Substitutions in a minibinder against a cytosine methyltransferase

The target is a cytosine methyltransferase from Enterobacterales.

Target sequence: MNHTVQPQRALRKAMPQAEQKLWRYLRNRNVCGAKFRRQHPVGGYIVDFACIERSLIVELDGGQHNTPEDQAYDARRTAYLQRCGWRVIRFWNHQVFNEFEAVMAEIYRCLMLAR

Starting binder sequence: QTEAEREEDELIVEVLAFIRYMVEQRPKNEKEVEKLAKKIAKKLLKEKKLSKSYRKKFLARVEKLIPLLKKMVRERQQQ

Folding the sequences together gives this model.
């Protein structure tokens, strides 16, 4: 597959590819008529996907939560977003590639819950 | 874009239509999930002239979603 690509390079490439795949199906109000925005600022943070009208944030994770500092940063970020009224759901990049319909089903569910 | 990639994209779109119909029906319990899944899957397959291979792939993906859809119903009942 990517036998000529170093592991670190493959991880960086997979992150944009997972985001691109998910965006293809979220854009243009294709899911429940919801408007998603990419790389949306919320306070001092930037989130992967946000639907403002439904207060839903969708985040993709490449597996970089290795250190206590990374975990503490992620905890503060999540707490802040939740205090602002956002529901935050997260998916691993490999779920987008290998379990895509399940990812979309969860997004549909969250968009329908508080309507 | 290859023919295989186009077929995969079309399959994904059809499975997403199945998910949309299922969520919109708001089934009340797990038995309704099973009944509605059969009904909706049959409807979607009838709307297009589809190869036997495509129909098999579609149904396999739908079946993998059934446990998730049942979980969604259980979680709704506990709100």
């Amino acid at each position: 597959m990517n036998h000529t690509v170093q592991p670190q390079r493959a991880l960086r490439k997979a992150m944009p590819q997972a985001e691109q795949k998910l965006w293809r199906y979220l854009r243009n109000r294709n899911v429940c008529g919801a408007k998603f925005r990419r790389q949306h600022p919320v306070g001092g943070y930037i989130v992967d996907f946000a639907c403002i009208e439904r207060s839903l944030i969708v985040e993709l994770d490449g597996g970089q939560h290795n250190t206590p500092e990374d975990q503490a940063y992620d905890a503060r970020r999540t707490a802040y977003l939740q205090r602002c009224g956002w529901r935050v759901i997260r998916f691993w990049n490999h779920q987008v590639f290998n379990e895509f319909e399940a990812v979309m089903a969860e997004i549909y569910r969250c968009l329908m819950l508080a309507r | 874009q290859t023919e295989a990639e186009r077929e995969e994209d079309e399959l994904i779109v059809e499975v997403l239509a199945f998910i949309r119909y299922m969520v919109e029906q708001r089934p009340k319990n797990e038995k309704e999930v099973e009944k509605l899944a059969k009904k909706i899957a049959k409807k979607l397959l009838k709307e297009k002239k589809l190869s036997k291979s495509y129909r098999k792939k579609f149904l396999a993906r739908v079946e993998k979603l059934i446990p998730l859809l049942k979980k969604m119903v259980r979680e709704r009942q506990q709100q």

All structures and changes in binding described here are computed, not measured.

1. Binder V23, on helix 1, touches target M112. What does V to L at position 23 do? Prediction: Computed binding goes up, and this mutant becomes the incumbent, the design on which further substitutions are made. L23 reaches target Y108 and R109 as well as M112, although binder E75 loses its salt bridge to R109. The longer nonpolar side chain probably fills this patch better.

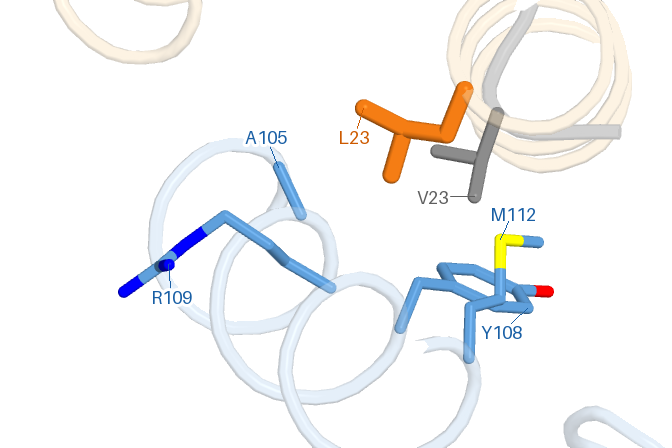
V to L at position 23, with the old side chain gray, the new one orange, and target A105, Y108, R109 and M112 blue. These views use one predicted model apiece and draw its polar contacts as dashes; a bond that most other predictions lack is treated as absent in the text.

2. Binder L16, on helix 1, rests against target Y25, M104 and Y108. How does L to F at position 16 fare? Prediction: Predicted binding is much weaker. F16 trades target Y108 for F100, while target E101 loses contact with binder I19 and gains packing from binder R61. The rigid ring may shift how the helix sits.

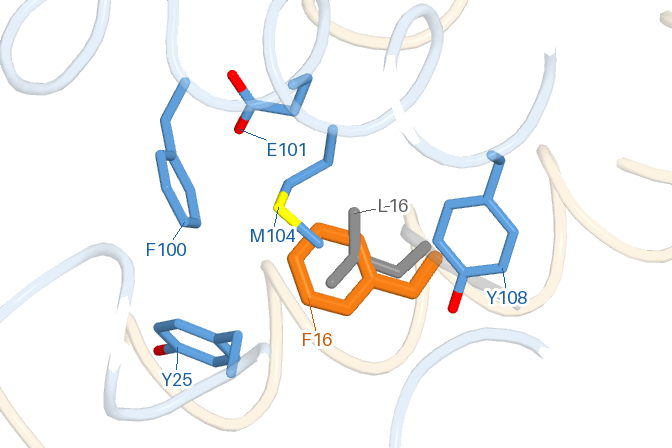
L to F at position 16, with target Y25, F100, M104 and Y108.

3. On helix 1, binder I19 meets target E101, A105 and Y108. What follows from I to R at position 19? Prediction: Computed binding falls sharply. The binder cannot be placed reliably, so its new contacts are unknown. A long, charged side chain probably suits the close space beside target A105 poorly.

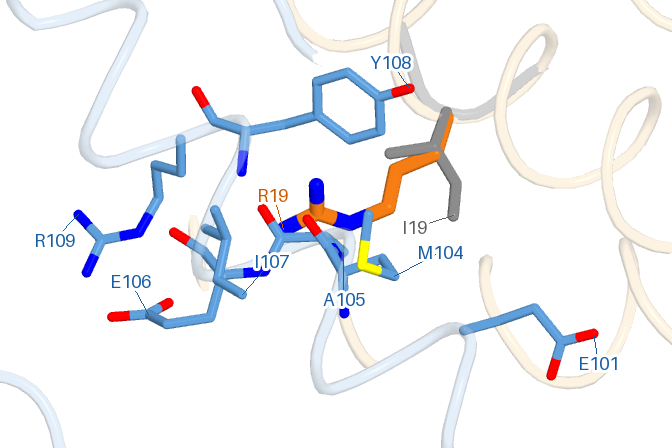
I to R at position 19, overlaid on the incumbent's pose near target E101, A105 and Y108.

4. Binder L65, on helix 3, lies against target E101. What about L to M at position 65? Prediction: Predicted binding is about the same, and L65 stays. M65 adds target A102, and binder L16 picks up target E101. The two similarly sized nonpolar residues seem to serve equally well.

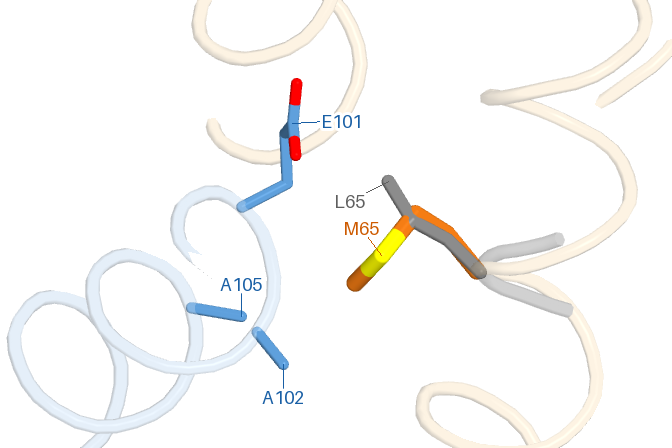
L to M at position 65, with target E101, A102 and A105.

5. Binder L23 touches target Y108, R109 and M112. What happens with L to W at position 23? Prediction: Computed binding holds level, so leucine remains. W23 keeps those partners, adds target L113 and hydrogen-bonds to the backbone of target A105. Binder R26 gains target M112 and L113, but binder L68 loses target A102, and binder M72 swaps target R109 for E106. The gains and losses may cancel.

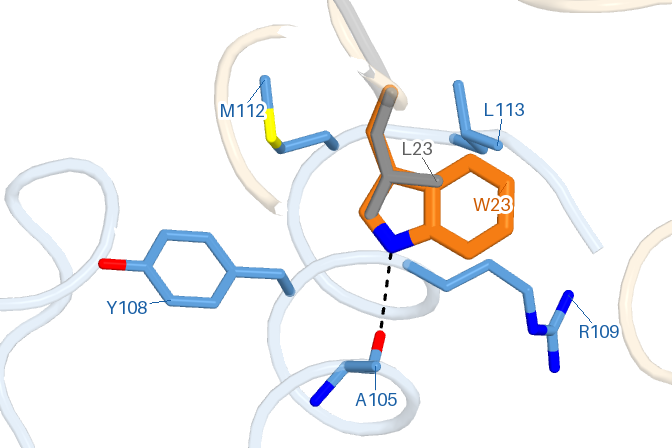
L to W at position 23, with target A105, Y108, R109, M112 and L113.

6. Binder I19 sits against target E101, A105 and Y108. How does I to Y at position 19 compare? Prediction: The substitution is predicted to diminish binding greatly. Y19 keeps A105 and Y108 but cedes E101 to binder L16, and binder M72 loses target A105. Like arginine, tyrosine is probably too large or too polar here.

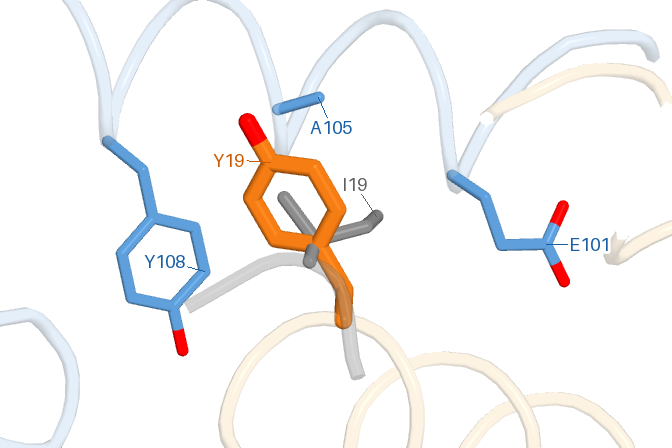
I to Y at position 19, with target E101, A105 and Y108.

7. On helix 1, binder D9 forms a salt bridge with target R24 and a hydrogen bond with target Y25, while binder I12 touches target Y25 and F100. What do D to M at position 9 and I to W at position 12 do together? Prediction: Computed binding drops steeply. M9 merely rests on Y25. W12 spreads onto target E101 and M104, and binder R61 gains packing with E101, but binder V15 and I19 lose E101 and binder L16 loses Y25. Lost polar bonds, crowding by tryptophan, or both could be responsible.

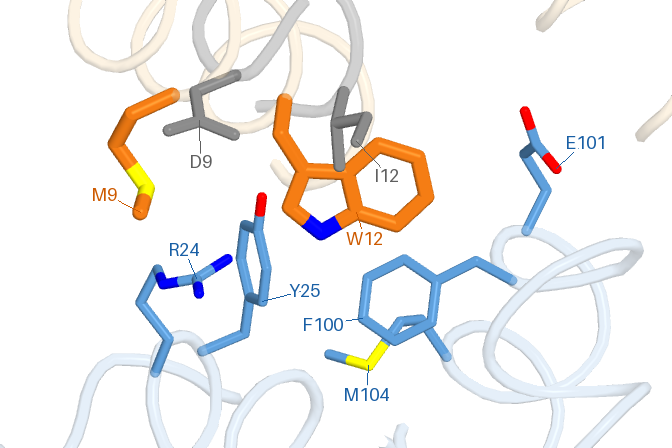
D to M at position 9 and I to W at position 12, with target R24, Y25, F100, E101 and M104.

8. Binder L68, on helix 3, contacts target A102. What is the effect of L to M at position 68? Prediction: Predicted binding is far weaker. M68 keeps A102 and adds target A105, so the contacts do not explain the result.

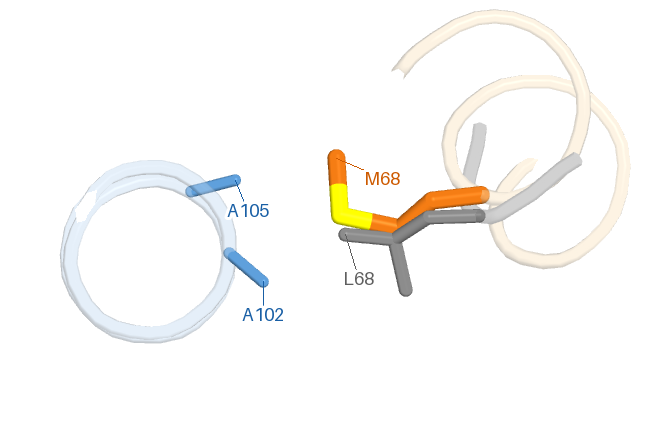
L to M at position 68, with target A102 and A105.

9. Binder L16 touches target Y25, M104 and Y108, and binder L65 touches target E101. What comes of L to Y at position 16 with L to K at position 65? Prediction: The pair is predicted to diminish binding severely. No dependable arrangement of the complex emerges. Both substitutions put polar groups where leucine lay against the target, and either might be costly.

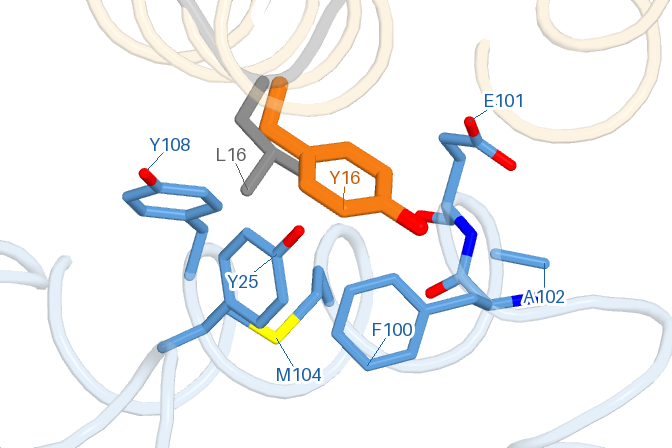
L to Y at position 16, overlaid on the incumbent's pose near target Y25, M104 and Y108.

10. Binder L65 and L68 meet target E101 and A102, respectively. How do L to F at position 65 and L to V at position 68 fare? Prediction: Computed binding goes down a long way. F65 covers target E101, A102 and A105, while V68 makes no lasting contact. Valine may be too short or the ring too bulky, but this mutant cannot separate the two.

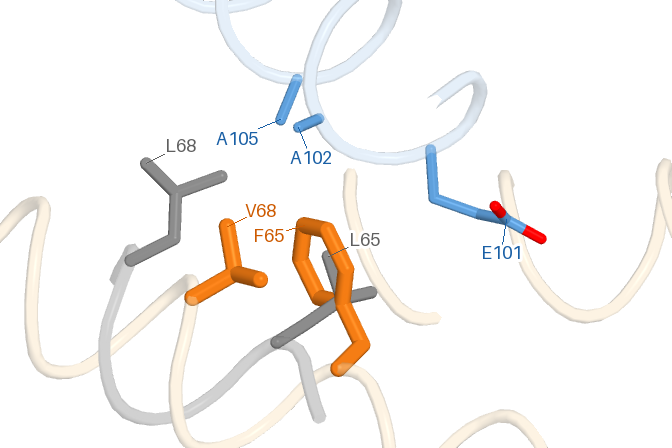
L to F at position 65 and L to V at position 68, with target E101, A102 and A105.

11. Binder D9 bonds with target R24 and Y25, and binder L68 touches target A102. What about D to I at position 9 with L to R at position 68? Prediction: Predicted binding is much weaker. The binder's placement is too uncertain to assign contacts. Removing the aspartate's polar bonds and putting a charge against alanine are both plausible causes.

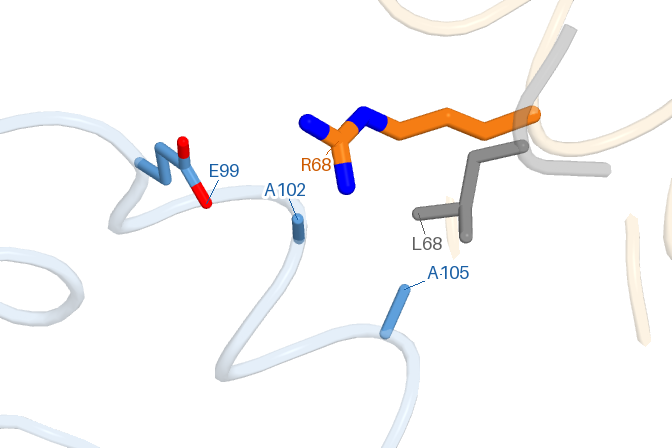
L to R at position 68, with target E99, A102 and A105.

12. Binder L16 touches target Y25, M104 and Y108, and binder M72, on helix 3, touches target A105 and R109. What do L to F at position 16 and M to W at position 72 do? Prediction: Together they are predicted to boost binding, and this mutant becomes the incumbent. F16 keeps the leucine's partners, while W72 keeps the methionine's and adds packing and a hydrogen bond with target E106. Binder E75 regains its salt bridge to target R109, and target E101 gains packing from binder R61 but loses binder I19. Since F16 alone is unfavorable, the broad ring and hydrogen-bond donor of W72 probably make the difference, though W72 is not tested without F16.

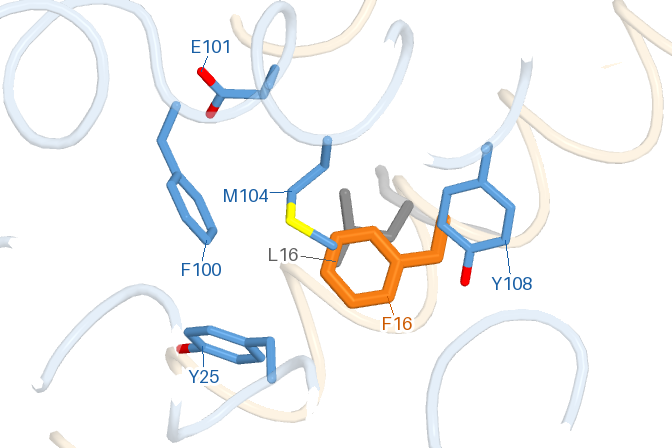
L to F at position 16, with target Y25, F100, M104 and Y108.

13. Binder D9 now has just its hydrogen bond to target Y25. What follows from D to E at position 9? Prediction: Computed binding barely moves, and D9 stays. E9 has no persistent target contact, suggesting that this hydrogen bond contributes little in the incumbent.

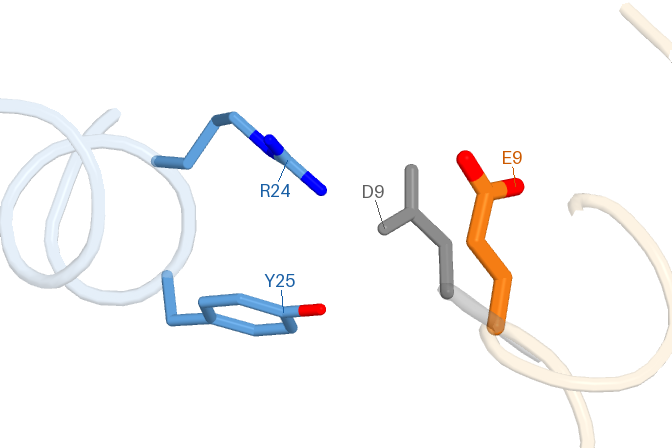
D to E at position 9, with target R24 and Y25.

14. Binder R20, on helix 1, leans on target Y108. How does R to E at position 20 compare? Prediction: Predicted binding is essentially unchanged, so R20 remains. E20 touches target Y108 and M112. The contact probably depends on the side chain's carbon stem more than its charge.

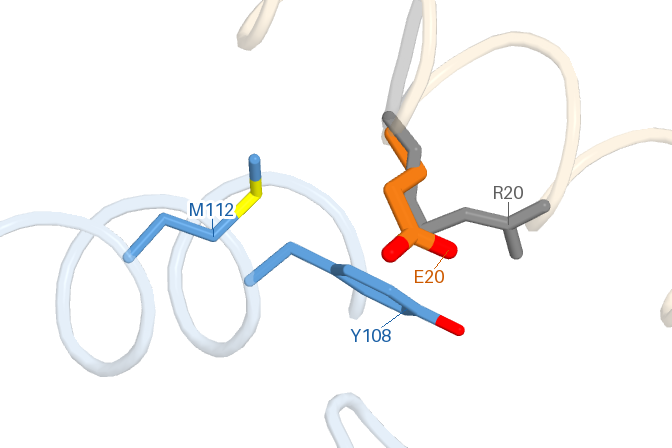
R to E at position 20, with target Y108 and M112.

15. Binder L36, on helix 2, and Q78, on helix 3, have no consistent target partners. What happens with L to T at position 36 and Q to A at position 78? Prediction: Computed binding stays level, and neither is kept. The new residues do not engage the target either, which likely explains the result.

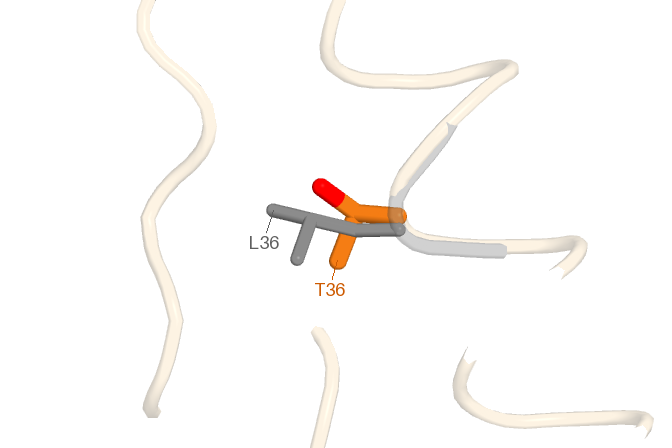
L to T at position 36, with no target residue near enough to draw.

16. Binder W72 lies across target A105, E106 and R109 and hydrogen-bonds to E106. What does W to D at position 72 do? Prediction: Predicted binding is far weaker. D72 touches only R109, and binder R20 loses target Y108. Aspartate offers much less surface, and its charge may repel E106.

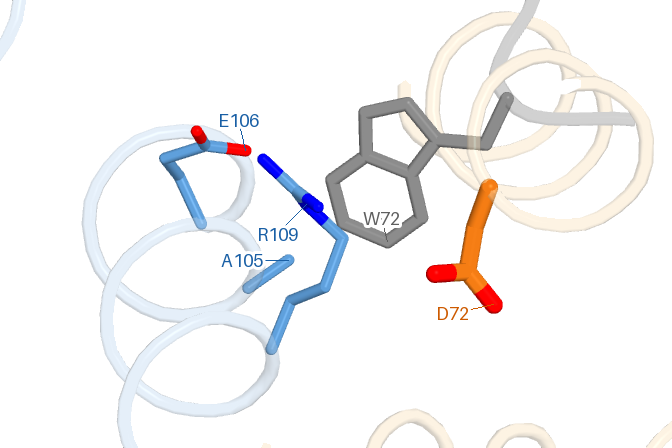
W to D at position 72, with target A105, E106 and R109.

17. Binder R61, on helix 3, rests against target E101 and forms a salt bridge with it. What is the effect of R to I at position 61? Prediction: Computed binding goes down. I61 still touches E101 but cannot pair with its charge, the likely cause. Binder R20 and L65 also lose target Y108 and A102, respectively.

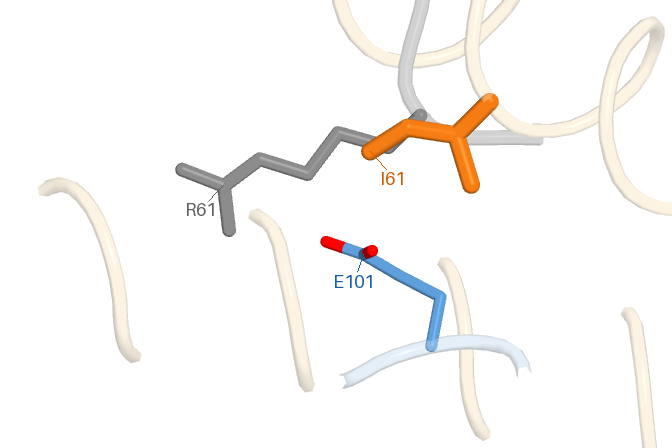
R to I at position 61, with target E101.

18. Binder D9 hydrogen-bonds to target Y25, while binder R55, on helix 3, has no regular target partner. What about D to E at position 9 with R to Q at position 55? Prediction: Computed binding is about the same, and the incumbent stands. E9 only grazes target R24 and Y25, and Q55 finds no lasting partner, so both changes seem peripheral.

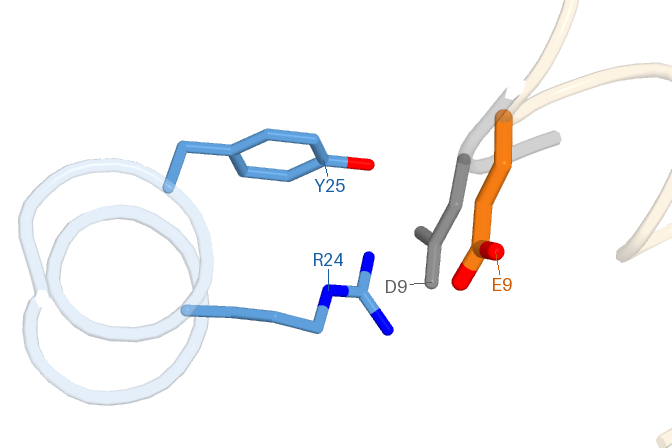
D to E at position 9, with target R24 and Y25.

The best design overall is mutant 12, carrying L to F at position 16, V to L at position 23 and M to W at position 72. Its predicted binding is far stronger than the starting design's, and its interface is modelled with confidence.

Final binder sequence: QTEAEREEDELIVEVFAFIRYMLEQRPKNEKEVEKLAKKIAKKLLKEKKLSKSYRKKFLARVEKLIPLLKKWVRERQQQ

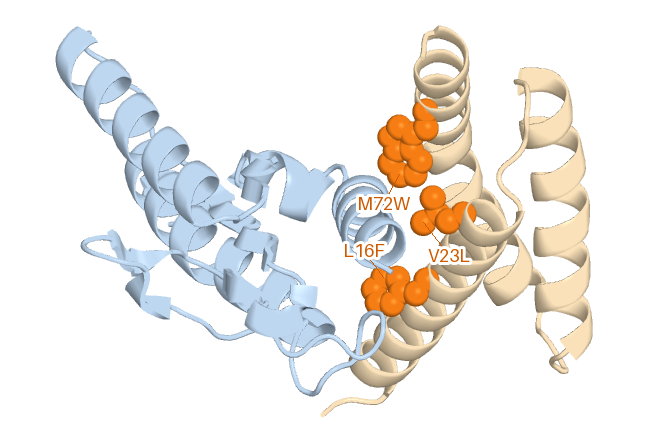
The final complex, with the target pale blue, the binder pale orange and side chains that differ from the start as orange spheres.

The predictions favor a binder whose helices 1 and 3 lay nonpolar side chains over target Y25 and the helical stretch from F100 to M112. On binder helix 1, they favor compact isoleucine at position 19, against target A105 and Y108, and something larger than valine at position 23, where leucine and tryptophan do equally well. Binder I12 is best retained, and F16 is supported only alongside W72. On helix 3, they favor arginine at position 61 to pair with target E101, leucine or methionine at 65, leucine at 68, and tryptophan at 72 to cover target A105, E106 and R109.

Binder positions 9 and 20 tolerate glutamate. The predictions argue against arginine or tyrosine at position 19, methionine at 68, aspartate at 72 and loss of the charge at 61. Nonpolar residues at 9, tryptophan at 12, tyrosine at 16, lysine or phenylalanine at 65, and valine or arginine at 68 appear only in unfavorable pairs, so they call for caution, although their separate effects are unknown.